Designing a minibinder against an Lrp/AsnC ligand binding domain

A phenylalanine sits on a helix of the target, with tyrosine, alanine, valine and leucine side chains nearby and a glutamate in the loop that follows. This is the binding site on an Lrp/AsnC ligand binding domain-containing protein from Paracoccaceae. All structures and outcomes described here come from computer modelling, and none has been tested in the laboratory.

The target sequence is: MQTVFVQIRCKPGTTYDVAFNIVLKEIHAELYSTSGEYDLLVKLIIPEGEDIGRYINERLCDVPGIERTLTTLTFKAF

The starting design, a helical minibinder of 78 residues, is: SLLELADTGTPAGIEAWQRLLLESVMTAQDLRRNGKTSSRAFAEAREAIRRLVAIGDKYPEISDAAQRVKDSIPELLN

Predicted starting complex, target first:
Amino acid sequence: MQTVFVQIRCKPGTTYDVAFNIVLKEIHAELYSTSGEYDLLVKLIIPEGEDIGRYINERLCDVPGIERTLTTLTFKAF
Amino acid sequence: SLLELADTGTPAGIEAWQRLLLESVMTAQDLRRNGKTSSRAFAEAREAIRRLVAIGDKYPEISDAAQRVKDSIPELLN
Repeated sequence: MQTVFVQIRCKPGTTYDVAFNIVLKEIHAELYSTSGEYDLLVKLIIPEGEDIGRYINERLCDVPGIERTLTTLTFKAF
Repeated sequence: SLLELADTGTPAGIEAWQRLLLESVMTAQDLRRNGKTSSRAFAEAREAIRRLVAIGDKYPEISDAAQRVKDSIPELLN
């Protein structure tokens, strides 16, 4: 399993709708609201052998209100 | 109480409703994933979801979100 973090910037007024769609689809291992350029931080746990970009896109592409994402890969937890 | 505020139909009440619903659903999902479906905490989270859905049905601004809970996670309501 591989841990990936996705920061999501949402259209104004849509942050709860975006978060709610993520939660109802159970996409996340963890989900947080954040300050700064992005509104949400999602932790995903991705099965080994998956194409990470495709895995994320398949799960987020139909969620309305997402303006931008930034994906951060992880290699080791210390 | 925050639940009383959630049942007002005011802008502050709608925000409280959205926050409480999201937190309650995430709590129930987390407990289910950890095998704690017999716990008092799980029963309390499910009861909170039921009450929030009933509140949501009353107000046009949030009734669609209440319906999506009923459609997407009926197992948490039963």

In the starting model, the binder's helix 2 lies across the target's Tyr16, Ala19, Phe20 and Val23, and extends Arg32 and Arg33 toward the target's Glu26. Helix 4 and the loop after it cover the target's Leu24. Each variant makes one change to the binder and is compared with the parent, meaning the best design up to that point.

What happens when L22E puts a glutamate in the middle of helix 2? Predicted affinity decreases sharply. In the parent, Leu22 nestles among the target's Tyr16, Ala19, Phe20 and Val23, while the variant has no reliably modelled binding position. A carboxylate gives up favorable contacts with water when it is buried, and this largely nonpolar patch probably offers nothing in return.

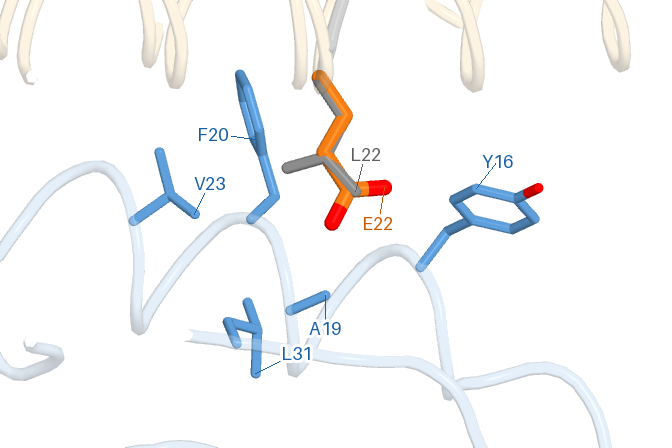
The L22E variant is overlaid on the parent's pose near the target's Tyr16, Ala19, Phe20, Val23 and Leu31, with the old side chain gray, the new one orange and target residues blue. Dashes in these pictures mark polar contacts in a single prediction; the discussion ignores those that don't recur across predictions.

How does M26V, one turn further along the helix, compare? Its predicted affinity is lower. Valine still touches the target's Val23, as Met26 does, but the binder's Arg68 loses contact with the target's Leu24. Valine is shorter than methionine and branches next to the backbone, so it may fill this space less well despite being nonpolar too.

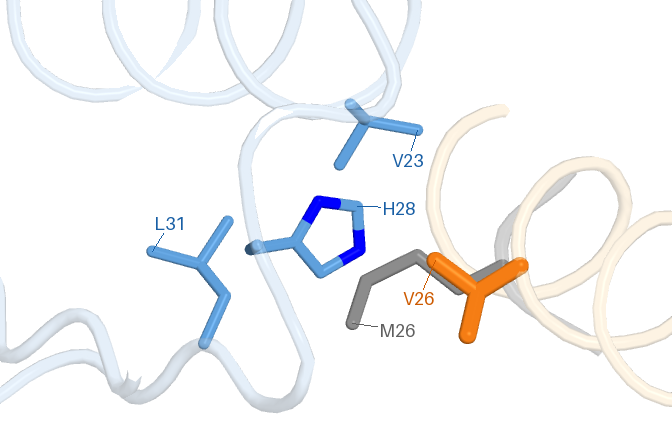
M26V is shown with the target's Val23, His28 and Leu31.

What does R32Y do near the end of helix 2? Predicted affinity decreases. Arg32 forms a salt bridge with the target's Glu26, and with tyrosine in its place the complex cannot be modelled with confidence. Tyrosine can donate a hydrogen bond, but it lacks the positive charge that the glutamate appears to need from this position.

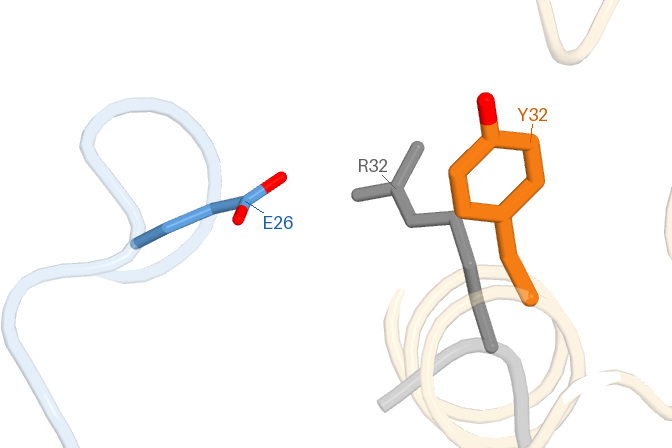
Binder position 32 in R32Y appears with the target's Glu26.

And if M26H exchanges the methionine for a histidine? The variant has lower predicted affinity. Where Met26 rests against the target's Val23, the histidine variant gives no dependable pose from which to read contacts. A rigid, polar ring is plausibly a poor substitute for a flexible nonpolar chain beside a valine.

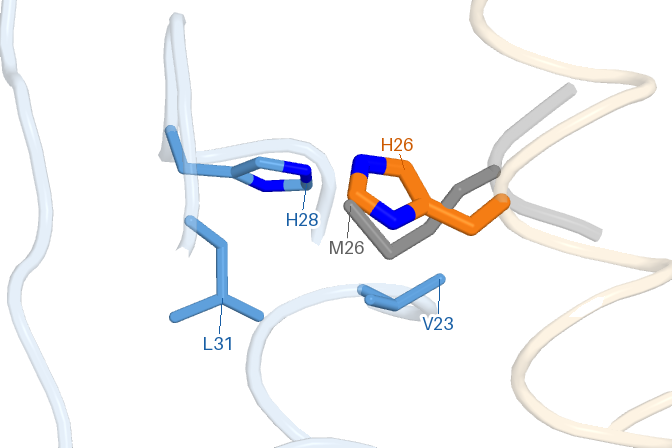
The M26H change is seen alongside Val23, His28 and Leu31 of the target.

What comes of adding a hydroxyl to helix 4 with A65S? Predicted affinity stays about the same. Ala65 has no consistent contact with the target, whereas Ser65 touches the target's Phe20. Meanwhile the binder's Arg68 slips off the target's Leu24. The gain and loss may cancel, or both may be too minor to matter, and the parent keeps its alanine.

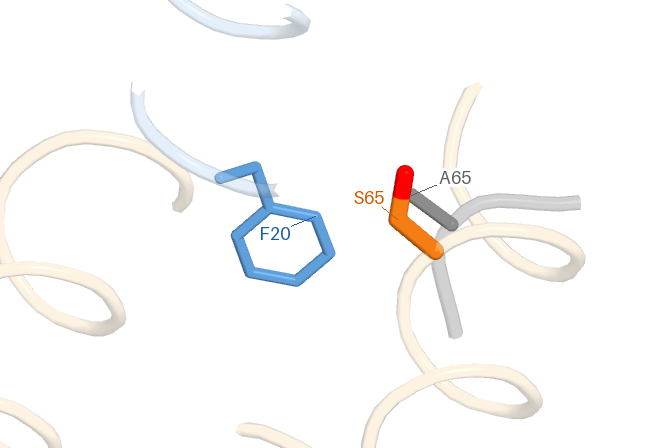
A65S is shown next to the target's Phe20.

What about R32M, which puts a methionine at position 32? Predicted affinity is lower than the parent's. Methionine is long and flexible like arginine, but it cannot form the salt bridge with the target's Glu26, and the variant's placement on the target is uncertain. Together with the tyrosine result, this suggests that the charged tip matters more than the size of the side chain.

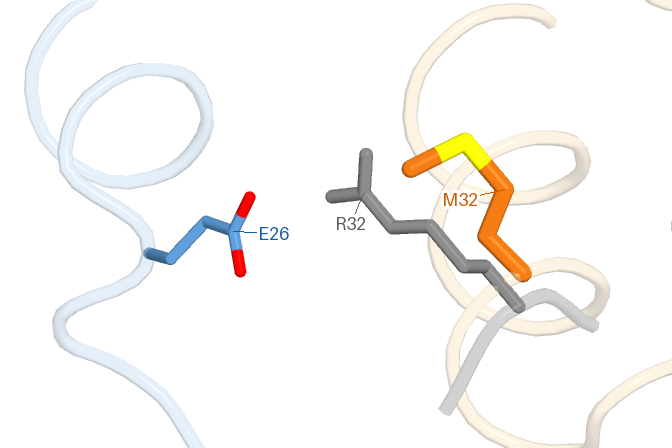
The R32M change is drawn with the target's Glu26.

How does I73V fare in the loop after helix 4? Predicted affinity is essentially unchanged. Isoleucine and valine both lie against the target's Leu24, so the extra carbon of isoleucine seems to add little. Either branched nonpolar side chain serves here, and Ile73 stays.

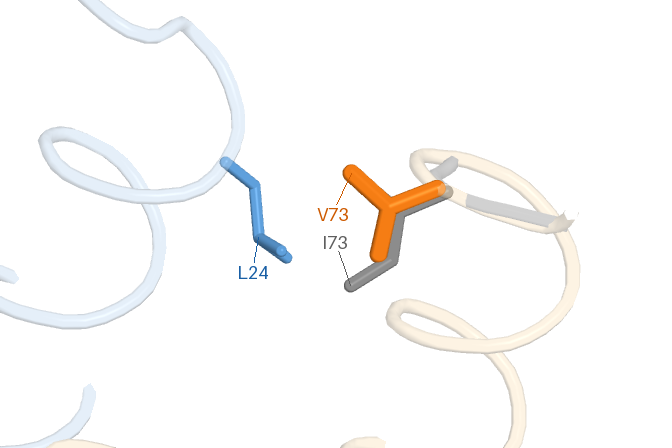
I73V is shown beside the target's Leu24.

What is the effect of S72R at the end of helix 4? Predicted affinity increases. Ser72 sits against the target's Leu24, while Arg72 only grazes Leu24 and the neighboring Lys25, so the contacts do not account for the gain. Arginine favors a helix more than serine does and may steady this end of helix 4, though that is conjecture. The S72R variant becomes the parent.

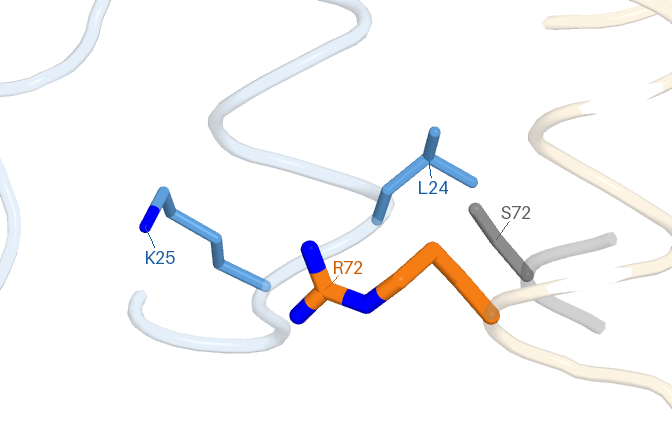
The S72R change appears with Leu24 and Lys25 of the target.

What does R32M do in a parent that carries Arg72? Predicted affinity decreases steeply. Once more the salt bridge from Arg32 to the target's Glu26 is removed, and once more no trustworthy pose emerges. An additional arginine on helix 4 apparently cannot stand in for one placed directly opposite the glutamate.

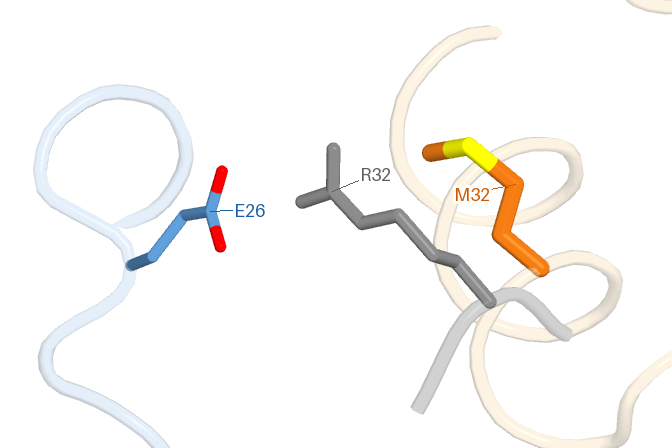
R32M in the Arg72 parent is shown with the target's Glu26.

How does the design respond to R19N, early in helix 2? Predicted affinity is much higher. In the current parent, Arg19 only brushes the target's Tyr16, and Asn19 makes no lasting contact with the target at all. The gain therefore has no explanation in a new contact at this position. Removing a long, charged side chain from the rim may let the neighboring residues settle more closely. R19N is carried forward with S72R, and in this new parent's model the binder also reaches the target's Asn21, His28, Ala29 and Leu31.

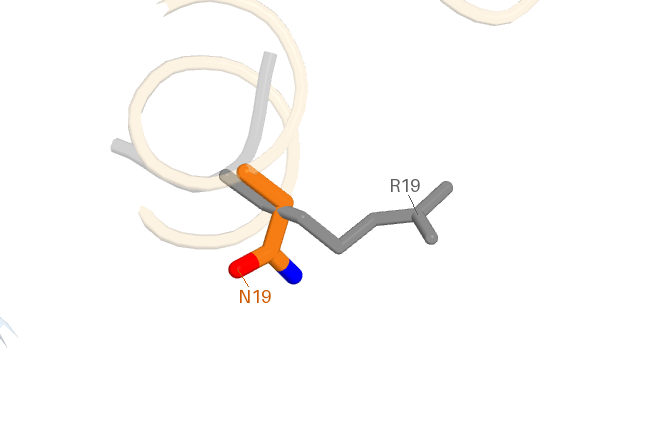
R19N is shown in close-up, with no target residue near enough to be drawn.

What follows when V25Y places an aromatic ring on helix 2? There is a large decrease in predicted affinity. Val25 lies against the target's Val23 in the parent, and the tyrosine variant finds no well-defined position on the target. The likeliest reading is that a space suited to valine has no room for so large a ring, which would hold helix 2 away from the surface.

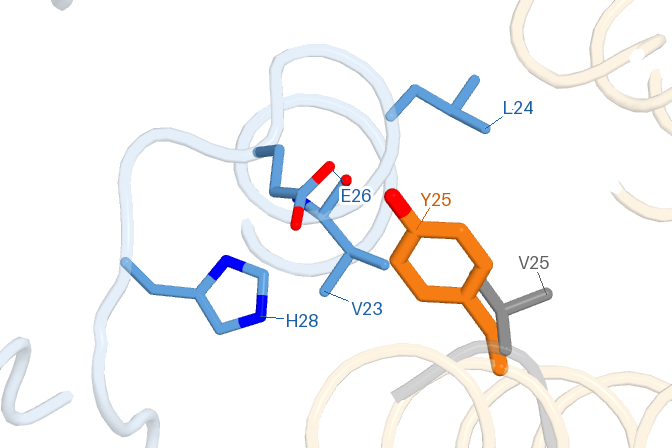
The V25Y variant is overlaid on the parent's pose, with the target's Val23, Leu24, Glu26 and His28.

What about I14K, near the start of helix 2? Predicted affinity is far lower. Neither isoleucine nor lysine touches the target consistently here, yet the far end of the helix is affected: the binder's Gln29 loses its hydrogen bond to the target's His28, and Arg33 loses its salt bridge with the target's Glu26. The binder's Glu75 also comes close to that glutamate, pairing like charges. Ile14 may help hold the binder's helices in place, so that a charged replacement shifts the whole binding face.

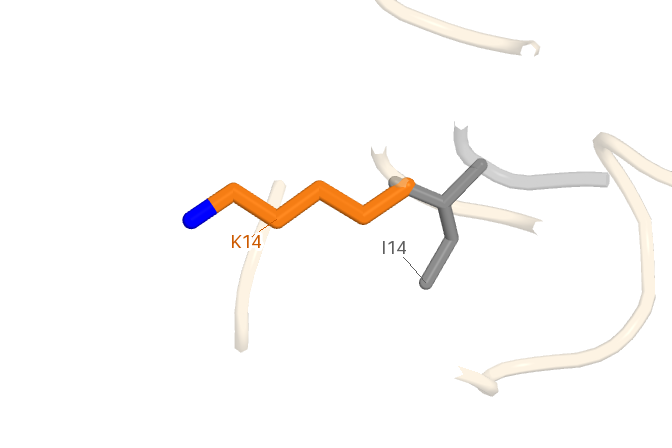
The close-up of I14K has no target residue within drawing range.

How does R40E, a charge reversal on helix 3, turn out? It brings a steep decrease in predicted affinity. Position 40 has no regular contact with the target before or after the change, so the contacts leave this result unexplained. A more negative binder might be less attracted to the region around the target's Glu26, or the arginine might support the binder's own fold.

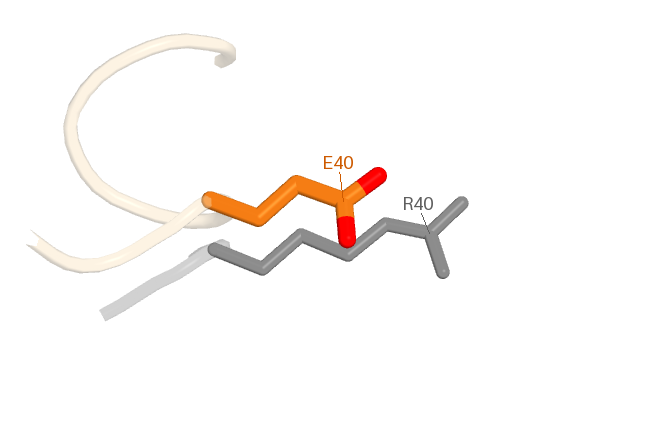
R40E is drawn without target residues, since none lies close by.

What happens with V69P in helix 4? Predicted affinity decreases greatly. Proline touches the target's Phe20 just as Val69 does, but the surrounding contacts rearrange. The binder's Gln29 gains contact with the target's Val23, and Arg72 gains a hydrogen bond to the target's Asn21. Against that, Met26 leaves the target's Leu31, Gln29 loses its hydrogen bond to the target's His28, and Ala65 comes off Phe20. Proline cannot donate the backbone hydrogen bond that a helix relies on, so it probably distorts helix 4 and alters how the binder sits.

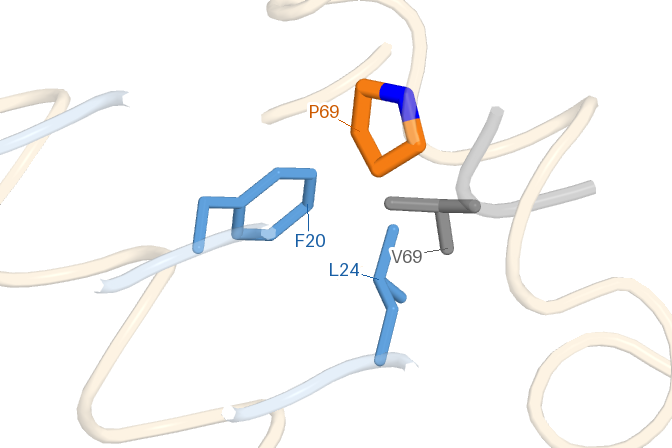
V69P is shown with the target's Phe20 and Leu24.

How does Q29T, one polar residue for another on helix 2, compare with the parent? Its predicted affinity is much lower. Gln29 hydrogen bonds to the target's His28 and to the backbone of the target's Val23, and it lies against Glu26 as well. Threonine makes only a glancing contact with Glu26. The binder also loses the salt bridge from Arg33 to that glutamate and the contact between Arg68 and the target's Leu24. Threonine seems too short to reach glutamine's partners.

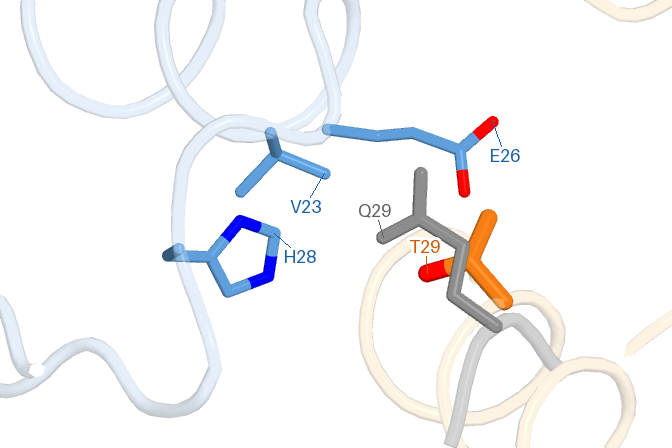
The Q29T change is seen with Val23, Glu26 and His28 of the target.

What does M26I make of position 26? Predicted affinity decreases by a wide margin. In this parent Met26 spans the target's Val23 and Leu31, whereas isoleucine reaches only Val23. The hydrogen bonds from the binder's Gln29 to the target's His28 and from Arg33 to the His28 backbone disappear, and the binder's Glu75 moves near the like-charged Glu26 of the target. Valine, histidine and isoleucine all fall short here, which suggests that the position needs a long, unbranched nonpolar chain.

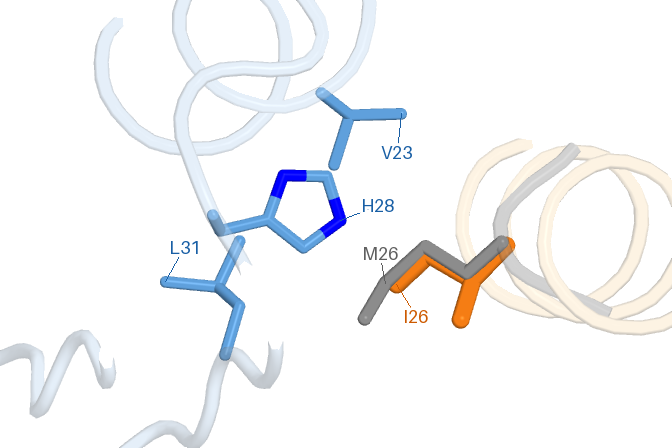
M26I is drawn beside the target's Val23, His28 and Leu31.

What is the result of R68H on helix 4? The variant's predicted affinity is far lower. Arg68 does two jobs, hydrogen bonding to the target's Asn21 and lying along the target's Leu24, while His68 keeps no consistent contact. The binder's Gln29 also loses its hydrogen bond to the target's His28, and Ala65 loses touch with the target's Phe20. Arginine offers a nonpolar stalk and a polar tip, and the compact histidine ring presumably lacks the reach to replace them.

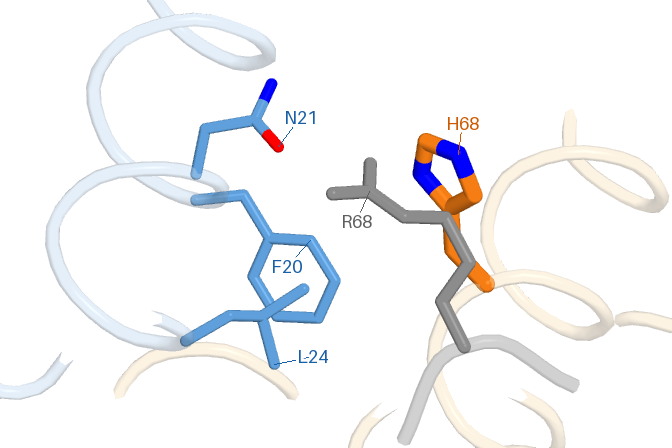
R68H appears with the target's Phe20, Asn21 and Leu24.

And R33Y, at the end of helix 2? A sharp decrease in predicted affinity follows. Arg33 forms a salt bridge with the target's Glu26 and hydrogen bonds to the backbone of the target's His28 and Ala29. With tyrosine, the model cannot place the binder reliably. Arginine's charged group can donate several hydrogen bonds at once, a role that a single neutral hydroxyl is unlikely to fill.

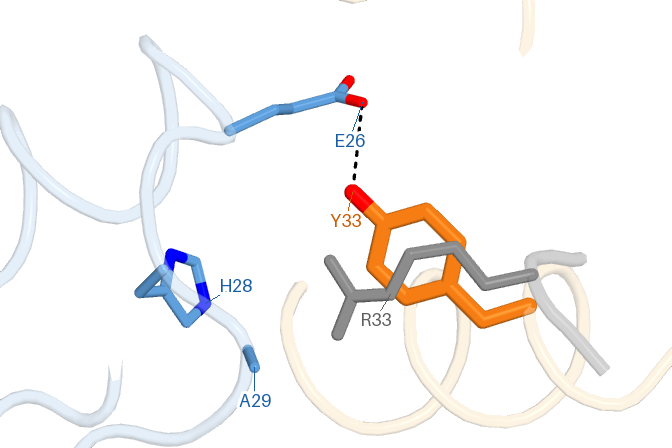
The R33Y change is shown with Glu26, His28 and Ala29 of the target.

What happens when Q29N shortens the glutamine by one carbon? Predicted affinity is much lower. Asparagine retains the amide that Gln29 uses to bond with the target's His28 and Val23 backbone, yet the variant has no convincing bound pose. As with threonine, the probable difficulty is reach: a polar group helps only if the side chain can deliver it to its partners.

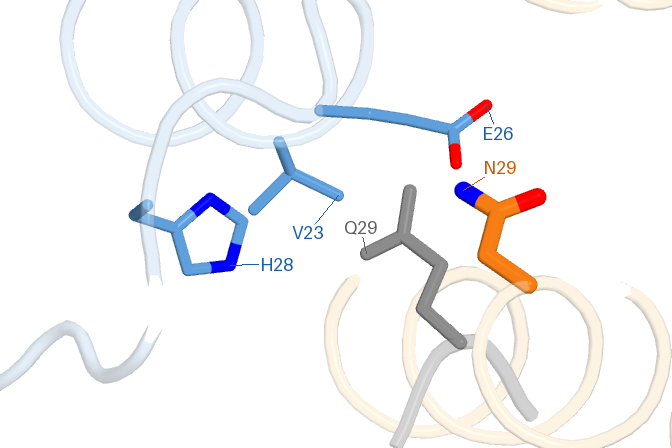
Q29N is drawn with the target's Val23, Glu26 and His28.

The best design overall carries S72R and R19N. Its predicted affinity is much higher than that of the starting design, and its interface is modelled with confidence.

Its sequence is: SLLELADTGTPAGIEAWQNLLLESVMTAQDLRRNGKTSSRAFAEAREAIRRLVAIGDKYPEISDAAQRVKDRIPELLN

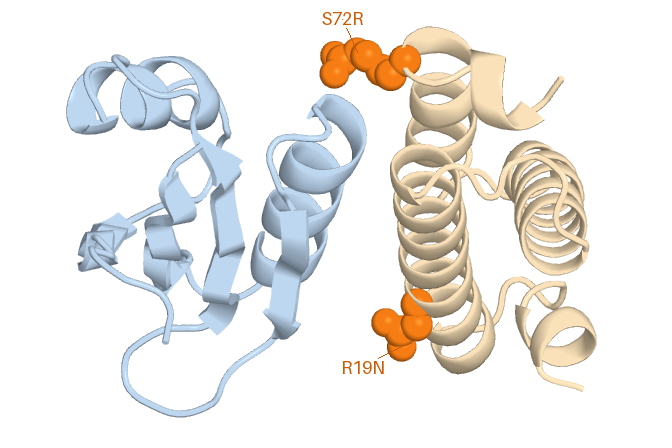
The whole final complex shows the target in pale blue and the binder in pale orange, with the side chains changed from the start, Asn19 and Arg72, as orange spheres.

What, then, does this target want from a binder? The predictions favor a closely fitted nonpolar face on helix 2. The binder's Leu22 sits among the target's Tyr16, Ala19, Phe20 and Val23, a compact Val25 meets Val23, and a long, flexible Met26 stretches to Leu31. The binder's Gln18 and Leu21 also touch Tyr16 and Phe20 respectively, though no variant tests them. Further along, the predictions favor long polar side chains: glutamine at 29 for the target's His28 and Val23 backbone, and arginines at both 32 and 33 for the target's Glu26.

On helix 4, the models prefer Arg68 reaching to the target's Asn21 and Leu24, with Val69 against the target's Phe20. Alanine or serine serves at 65, and isoleucine or valine at 73. Arginine at 72 and asparagine at 19 are favored too, although their own contacts do not show why.

The predictions argue against a negative charge at 22, a bulky ring at 25, shorter or more rigid side chains at 26, 29 and 68, loss of the positive charge at 32 or 33, and proline within helix 4. They also favor keeping the binder's Ile14 and Arg40, since a residue that makes no consistent contact with the target can still matter greatly to predicted affinity.